Designing a minibinder for a DUF6884 domain-containing protein

The target is a DUF6884 domain-containing protein from Cyanophyceae.

Target sequence: MEKALSCIALVSCVKQKRNQLSSAKELYTSDWFRKARSYIEQQGVDWYILSANYGLLSPTALIQPYEKTLNKMPVSDRREWASRVLRQISELGCDQTTVFQIYAGQKYREYLLPGLRAAGYSFNTPLARLGIGQQLAWFKSHSTDKLP

Starting minibinder: NSLERDVEEVRRAAKAGRFDEERIAEKVNRAPPSEAFAYLMGIAREFGRYLRDPEQRRAALRLLKELAEKHGLSPEEIRRIKMEMLETMHRNQ

Folding the sequences together gives this model.
Amino acid sequence: MEKALSCIALVSCVKQKRNQLSSAKELYTSDWFRKARSYIEQQGVDWYILSANYGLLSPTALIQPYEKTLNKMPVSDRREWASRVLRQISELGCDQTTVFQIYAGQKYREYLLPGLRAAGYSFNTPLARLGIGQQLAWFKSHSTDKLP
Amino acid sequence: NSLERDVEEVRRAAKAGRFDEERIAEKVNRAPPSEAFAYLMGIAREFGRYLRDPEQRRAALRLLKELAEKHGLSPEEIRRIKMEMLETMHRNQ
């Protein structure tokens, strides 16, 4: 029986990166990303990084650092980026029961979420309406430090 | 009622970091669809509240999906059950 992707977390990349070839999960070095990664890896779900340069990016992929950022993209480029990510998601072998958890800022979400909805996927956005400090506090309150 | 007792049984085991797949499957398999959905929603909440180990969480999500599929629940119902567990994990409860 082939493994079906059931629950998928999507996490946005950050600007701060290592300066050398790295696995994608090790490339991004901000406190925010490290806390998000730690939380997501504790959930027992599959996860991918939303990369401005690569679109949907496996956390184990070896990649070079890059400078591209969604924050500087015009609307047309952000729409195209979201379309690319949606195509990459369609290639994952998801089924009708697949659900997504989105840990990403508004520019990553604005065209991606309508596309996920149009494709019939369910998703939630746990960090929606939280500012960066509130998001860090949210990750801290859900920290694995209390686990044995 | 028997549903509440069955969910409470799972709650006690989840607090101890365990769940019994065979026993849960037995209860789902003998229930009509509406009761199976309610039971799976209830135990999804208990799993989200109390399971801490990522491998147990993964196994629990897989079990919920598999049992719901075998029972013939709709894809929408299955998504709701999985989301219930995931959202409960987020609520710091």

Every structure and effect described here comes from computed models, and none has been measured.

Q: Is the binder mutation Leu61→Gln a neutral change as far as binding goes?

A: No, it's predicted to be detrimental. Leu61, in the binder's fourth helix, rests against the target's Cys7. Glutamine instead hydrogen-bonds to the backbone of the target's Gln43 and Gly44, which apparently doesn't repay the lost hydrophobic contact. Leu61 stays.

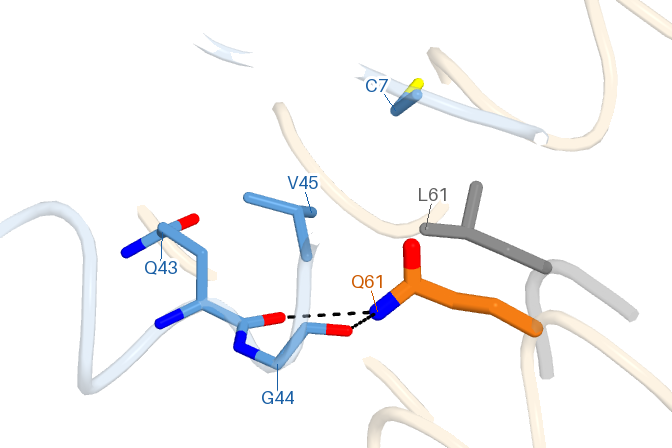
Leu61→Gln near the target's Cys7, Gln43 and Gly44, with the old side chain gray, the new one orange and target residues blue. In every panel, a dashed line is a polar contact in that particular model; the text goes by what most predictions agree on, which may be fewer bonds.

Q: What does Met83→Thr do to binding?

A: It sharply weakens predicted binding, leaving no reliable placement for the binder. Met83, in the fifth helix, lies across the target's Val99, Phe123 and Asn124. Short, branched threonine probably can't span that surface, so methionine is kept.

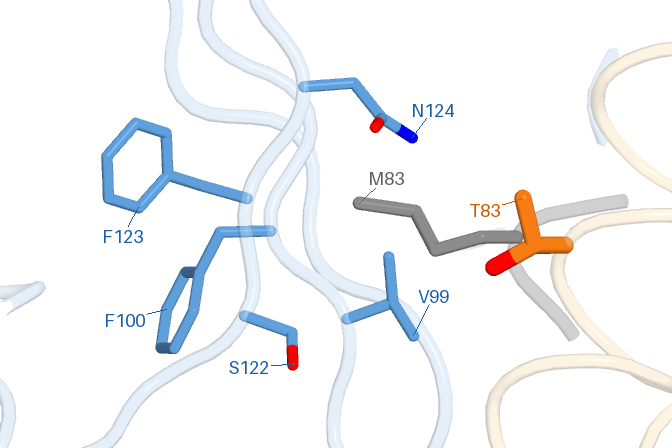
Met83→Thr beside the target's Val99, Phe123 and Asn124.

Q: Does the Lys82→Leu design gain or lose affinity for the target?

A: It gains predicted affinity and becomes the best design so far. Lys82, in the fifth helix, hydrogen-bonds to the target's Ser6 and Thr97 and touches Cys7 and Val99. Leucine keeps only the Cys7 contact, while the binder's Lys65 picks up a hydrogen bond to the target's Thr97. Leucine may win by sparing the cost of partly burying a charge.

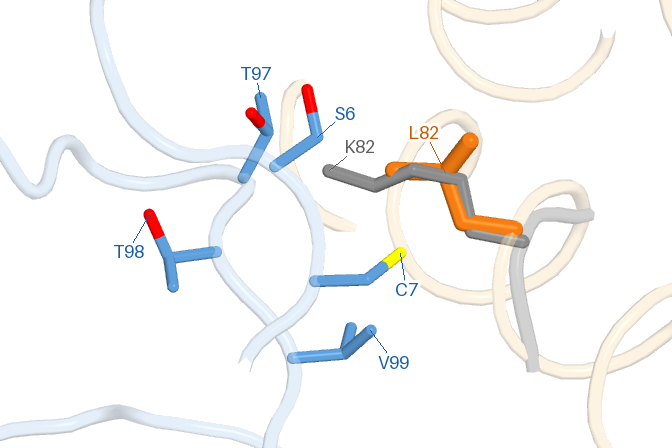
Lys82→Leu among the target's Ser6, Cys7, Thr97 and Val99.

Q: With Leu82 in place, is Leu61→Gln neutral?

A: No, the prediction is again unfavorable. Glutamine makes the same trade as before, and now the binder's Leu82 also loses touch with the target's Cys7. That cysteine seems to want nonpolar company, and Leu61 remains.

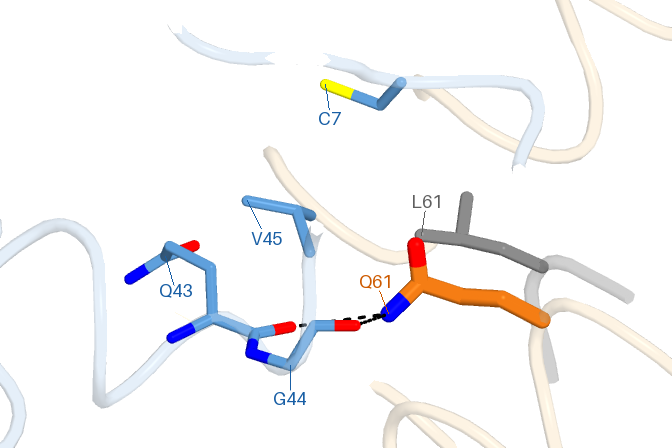
Leu61→Gln with the target's Cys7, Gln43 and Gly44.

Q: What does His90→Asn do to binding?

A: It strengthens modelled binding and is carried forward. Near the end of the fifth helix, asparagine preserves histidine's hydrogen bonds to the target's Tyr39 and Gln101, its contact with Trp138 and its backbone hydrogen bond to His142. It no longer presses against the target's Tyr39 and Pro126. A smaller polar group may fit more comfortably, though no new contact explains the gain.

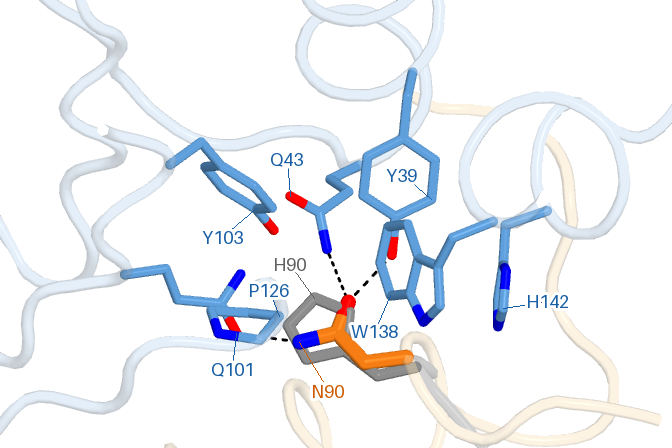
His90→Asn among the target's Tyr39, Gln101, Pro126, Trp138 and His142.

Q: Does Arg79→Lys gain or lose affinity compared with the best design so far?

A: Neither; predicted affinity is about the same. Arg79, in the fifth helix, lies along the target's Thr97 and Val99 and hydrogen-bonds to Ser122 and the Gln96 backbone. Lysine, also long and positive, covers similar ground and bonds to the target's Gly120 backbone instead. With nothing gained, arginine stays.

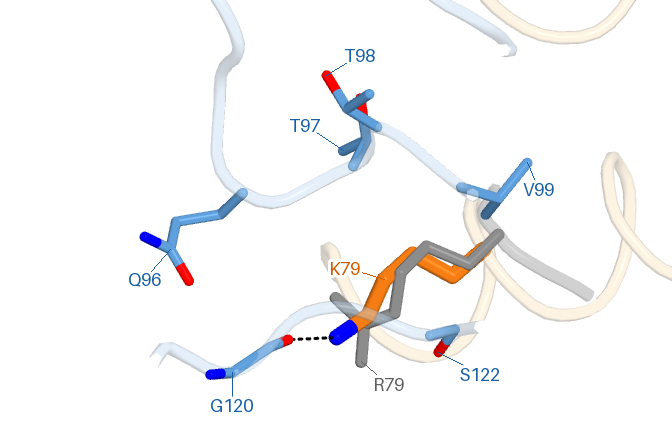
Arg79→Lys near the target's Gln96, Thr97, Val99, Gly120 and Ser122.

Q: Is Arg91→Gln a neutral change?

A: Yes, the model finds it essentially neutral, and it isn't adopted. Both side chains, at the end of the fifth helix, only graze the target's His142, so the charge here probably matters little.

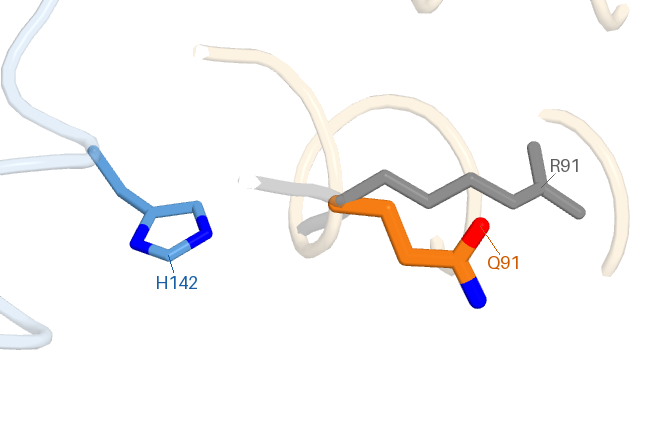
Arg91→Gln beside the target's His142.

Q: What does Arg79→Ile do to binding?

A: It greatly weakens predicted binding and is dropped. Isoleucine touches the target's Thr97 and Ser122 but makes none of arginine's hydrogen bonds. Contacts shift elsewhere too, with the binder's Leu61 leaving the target's Cys7. Since lysine is tolerated, this position appears to need length and a tip that donates hydrogen bonds.

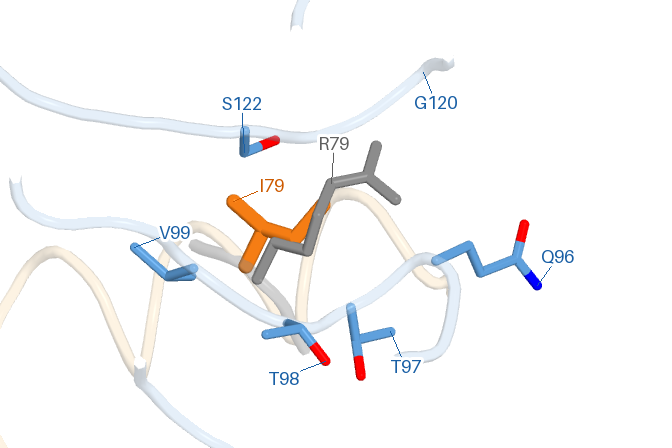
Arg79→Ile with the target's Gln96, Thr97, Val99 and Ser122.

Q: Does the Lys65→Phe design gain or lose affinity?

A: It loses a great deal of predicted affinity, and the model can't settle on a bound arrangement. Lys65, in the fourth helix, forms a salt bridge with the target's Asp95 and a hydrogen bond with Thr97. Phenylalanine can offer neither, which likely explains the loss. Lysine is retained.

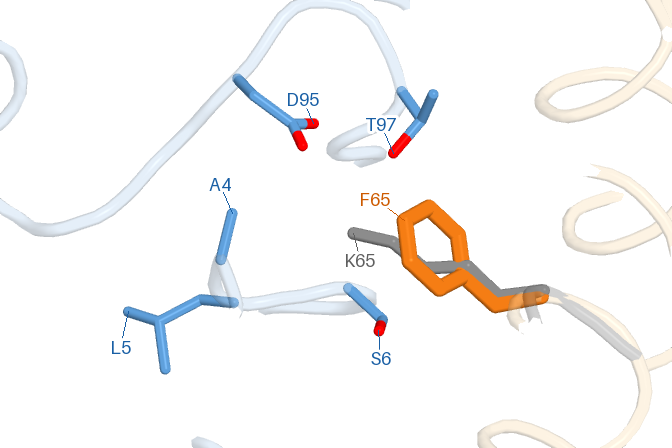
Lys65→Phe laid onto the earlier design's pose, near the target's Ser6, Asp95 and Thr97.

Q: Is Pro54→Leu neutral for binding?

A: No, it's predicted to be highly detrimental, with no trustworthy complex emerging. Pro54 sits at the start of the fourth helix, against the target's Gln42. Leucine may be too bulky for this polar spot, and it is set aside.

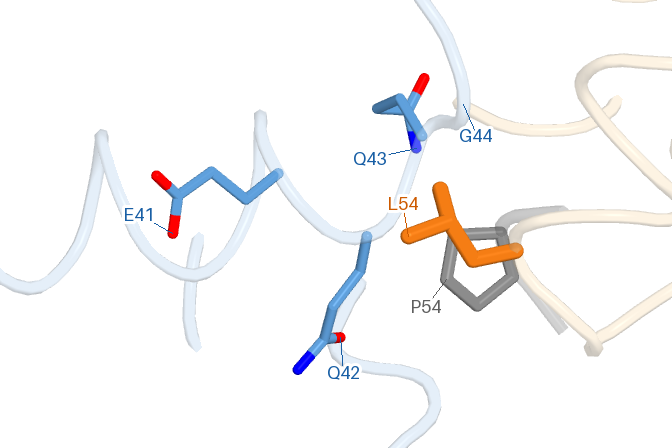
Pro54→Leu near the target's Glu41, Gln42, Gln43 and Gly44.

Q: What does Arg57→Val do to binding?

A: It severely weakens computed binding, and the binder's position becomes uncertain. Arg57, in the fourth helix, hydrogen-bonds to the backbone of the target's Gln42 and leans on Gln43. Valine's side chain can't make that bond, a plausible cause of the loss. Arginine stays.

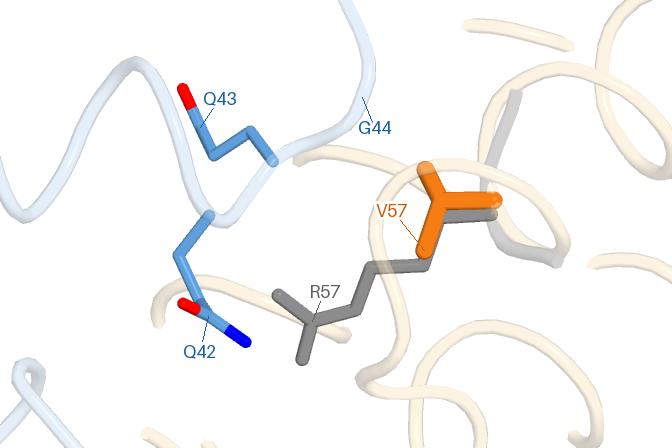
Arg57→Val laid onto the earlier design's pose, beside the target's Gln42, Gln43 and Gly44.

Q: Does Pro54→Thr gain or lose affinity compared with the best design so far?

A: It gains affinity in the model and is adopted. Threonine keeps proline's contact with the target's Gln42 and adds a hydrogen bond to that residue's backbone. The gain comes even though the binder's Arg58 loses its salt bridge to the target's Asp46 and its hydrogen bond to Val45. Given leucine's result, compact size and hydrogen bonding seem to suit this position.

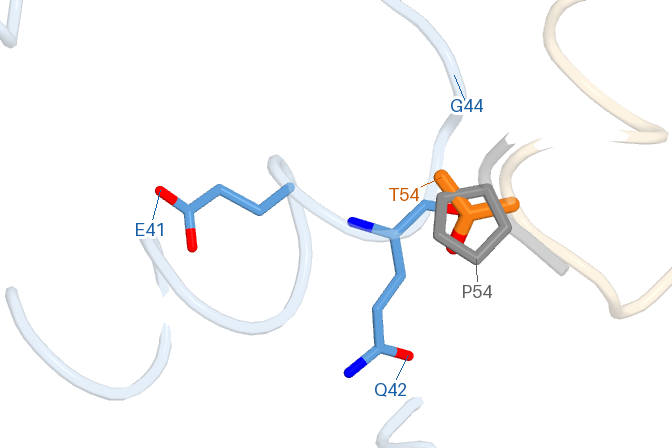
Pro54→Thr beside the target's Glu41, Gln42 and Gly44.

Q: Is Glu69→Lys a neutral change?

A: No, it's expected to hurt binding. Glu69, in the fourth helix, sits near the target's like-charged Asp95, and lysine turns that pairing into a salt bridge. But farther off, the binder's Asn90 loses the target's Gln101 and Pro126, and the binder's Met89 loses the target's Gln43. Those losses may outweigh the local benefit, and Glu69 remains.

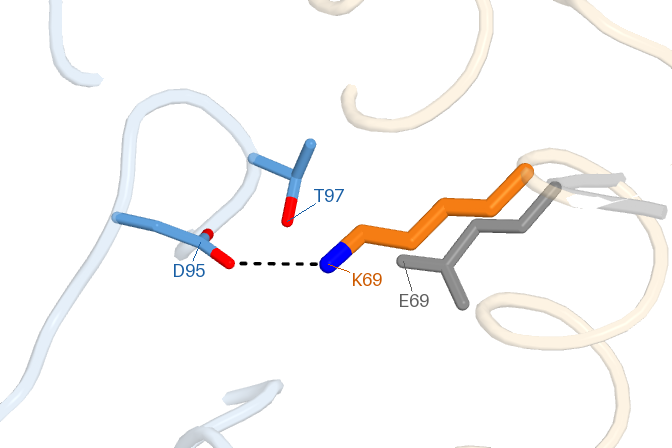
Glu69→Lys near the target's Asp95 and Thr97.

Q: With Thr54 in place, what does Arg79→Lys do to binding?

A: Nothing notable; predicted binding holds steady. Lysine again lies along the target's Thr97, Val99 and Ser122, exchanging arginine's hydrogen bonds for a bond to the Gly120 backbone. The exact partner seems negotiable, and Arg79 is kept.

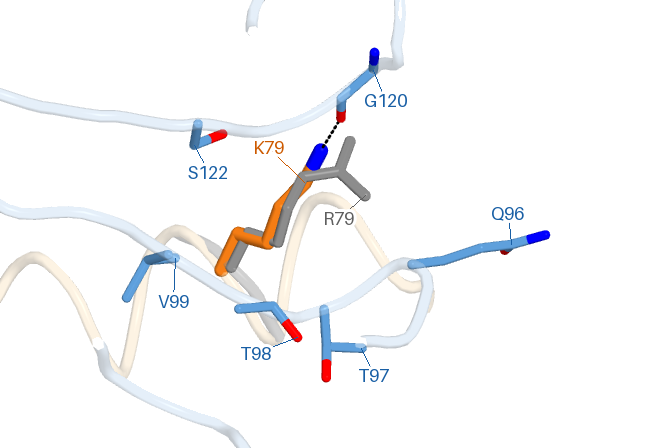
Arg79→Lys among the target's Gln96, Thr97, Val99, Gly120 and Ser122.

Q: Does the Arg57→Phe design gain or lose affinity?

A: It loses heavily in predicted affinity, with no dependable binding mode, and is discarded. Phenylalanine is larger than valine but equally unable to hydrogen-bond to the target's Gln42 backbone. Together they suggest that arginine's polar tip matters more than its bulk.

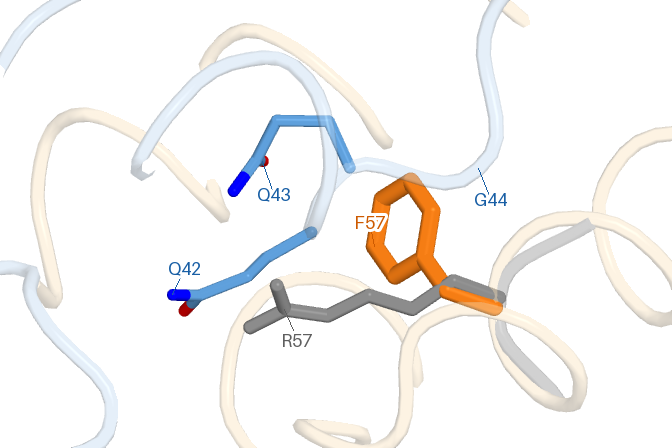
Arg57→Phe laid onto the earlier design's pose, beside the target's Gln42, Gln43 and Gly44.

Q: Is Glu87→Ile neutral for binding?

A: Yes, it's predicted to change little, so Glu87 stays. Either residue at this fifth-helix position only brushes the target's Asn124, probably too lightly for the chemistry to count.

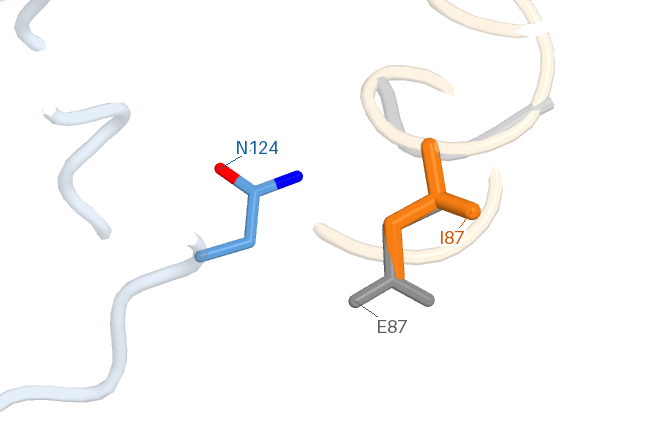
Glu87→Ile beside the target's Asn124.

Q: What does Met83→Phe do to binding?

A: It weakens predicted binding drastically, with no convincing fit to the target, so Met83 stays. Methionine here stretches over the target's Val99, Ser122, Phe123 and Asn124. With both small threonine and a rigid aromatic ring faring badly, the surface seems to call for a long, flexible chain.

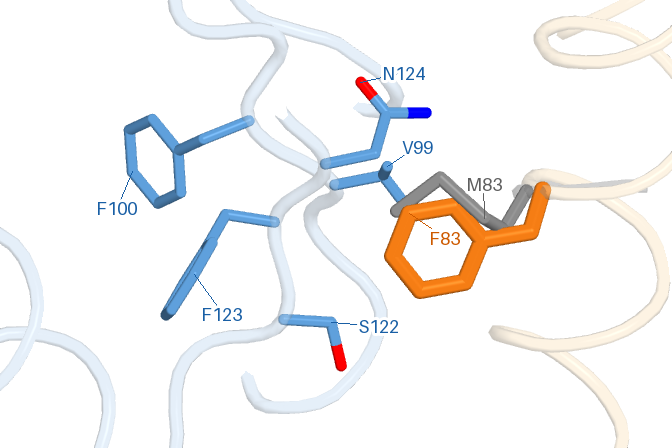
Met83→Phe near the target's Val99, Ser122, Phe123 and Asn124.

The best design overall carries Pro54→Thr/Lys82→Leu/His90→Asn. Its predicted binding is far better than the starting design's, and its interface is modelled with confidence.

Final sequence: NSLERDVEEVRRAAKAGRFDEERIAEKVNRAPPSEAFAYLMGIAREFGRYLRDTEQRRAALRLLKELAEKHGLSPEEIRRILMEMLETMNRNQ

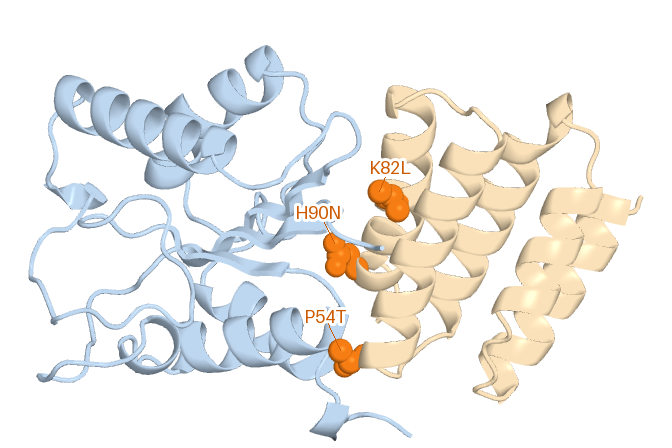
The final complex, with the target pale blue, the binder pale orange and the side chains that differ from the start as orange spheres.

So what does this target want from a binder? The predictions favor a nonpolar center, with the binder's Leu61 and Leu82 against the target's Cys7 and a flexible Met83 across the target's Val99 and Ser122 to Asn124. Around it they favor polar anchors: compact Thr54 and long Arg57 for the target's Gln42 backbone, Lys65 for the target's Asp95 and Thr97, arginine or lysine at binder position 79, and a small Asn90 for the target's Tyr39 and Gln101. Binder positions 87 and 91 tolerate the mutations tried.

The models argue against glutamine at binder position 61, leucine at 54, threonine or phenylalanine at 83, and hydrophobic replacements at 57, 65 or 79. They also disfavor lysine at 69, where a tempting salt bridge comes with lost contacts elsewhere.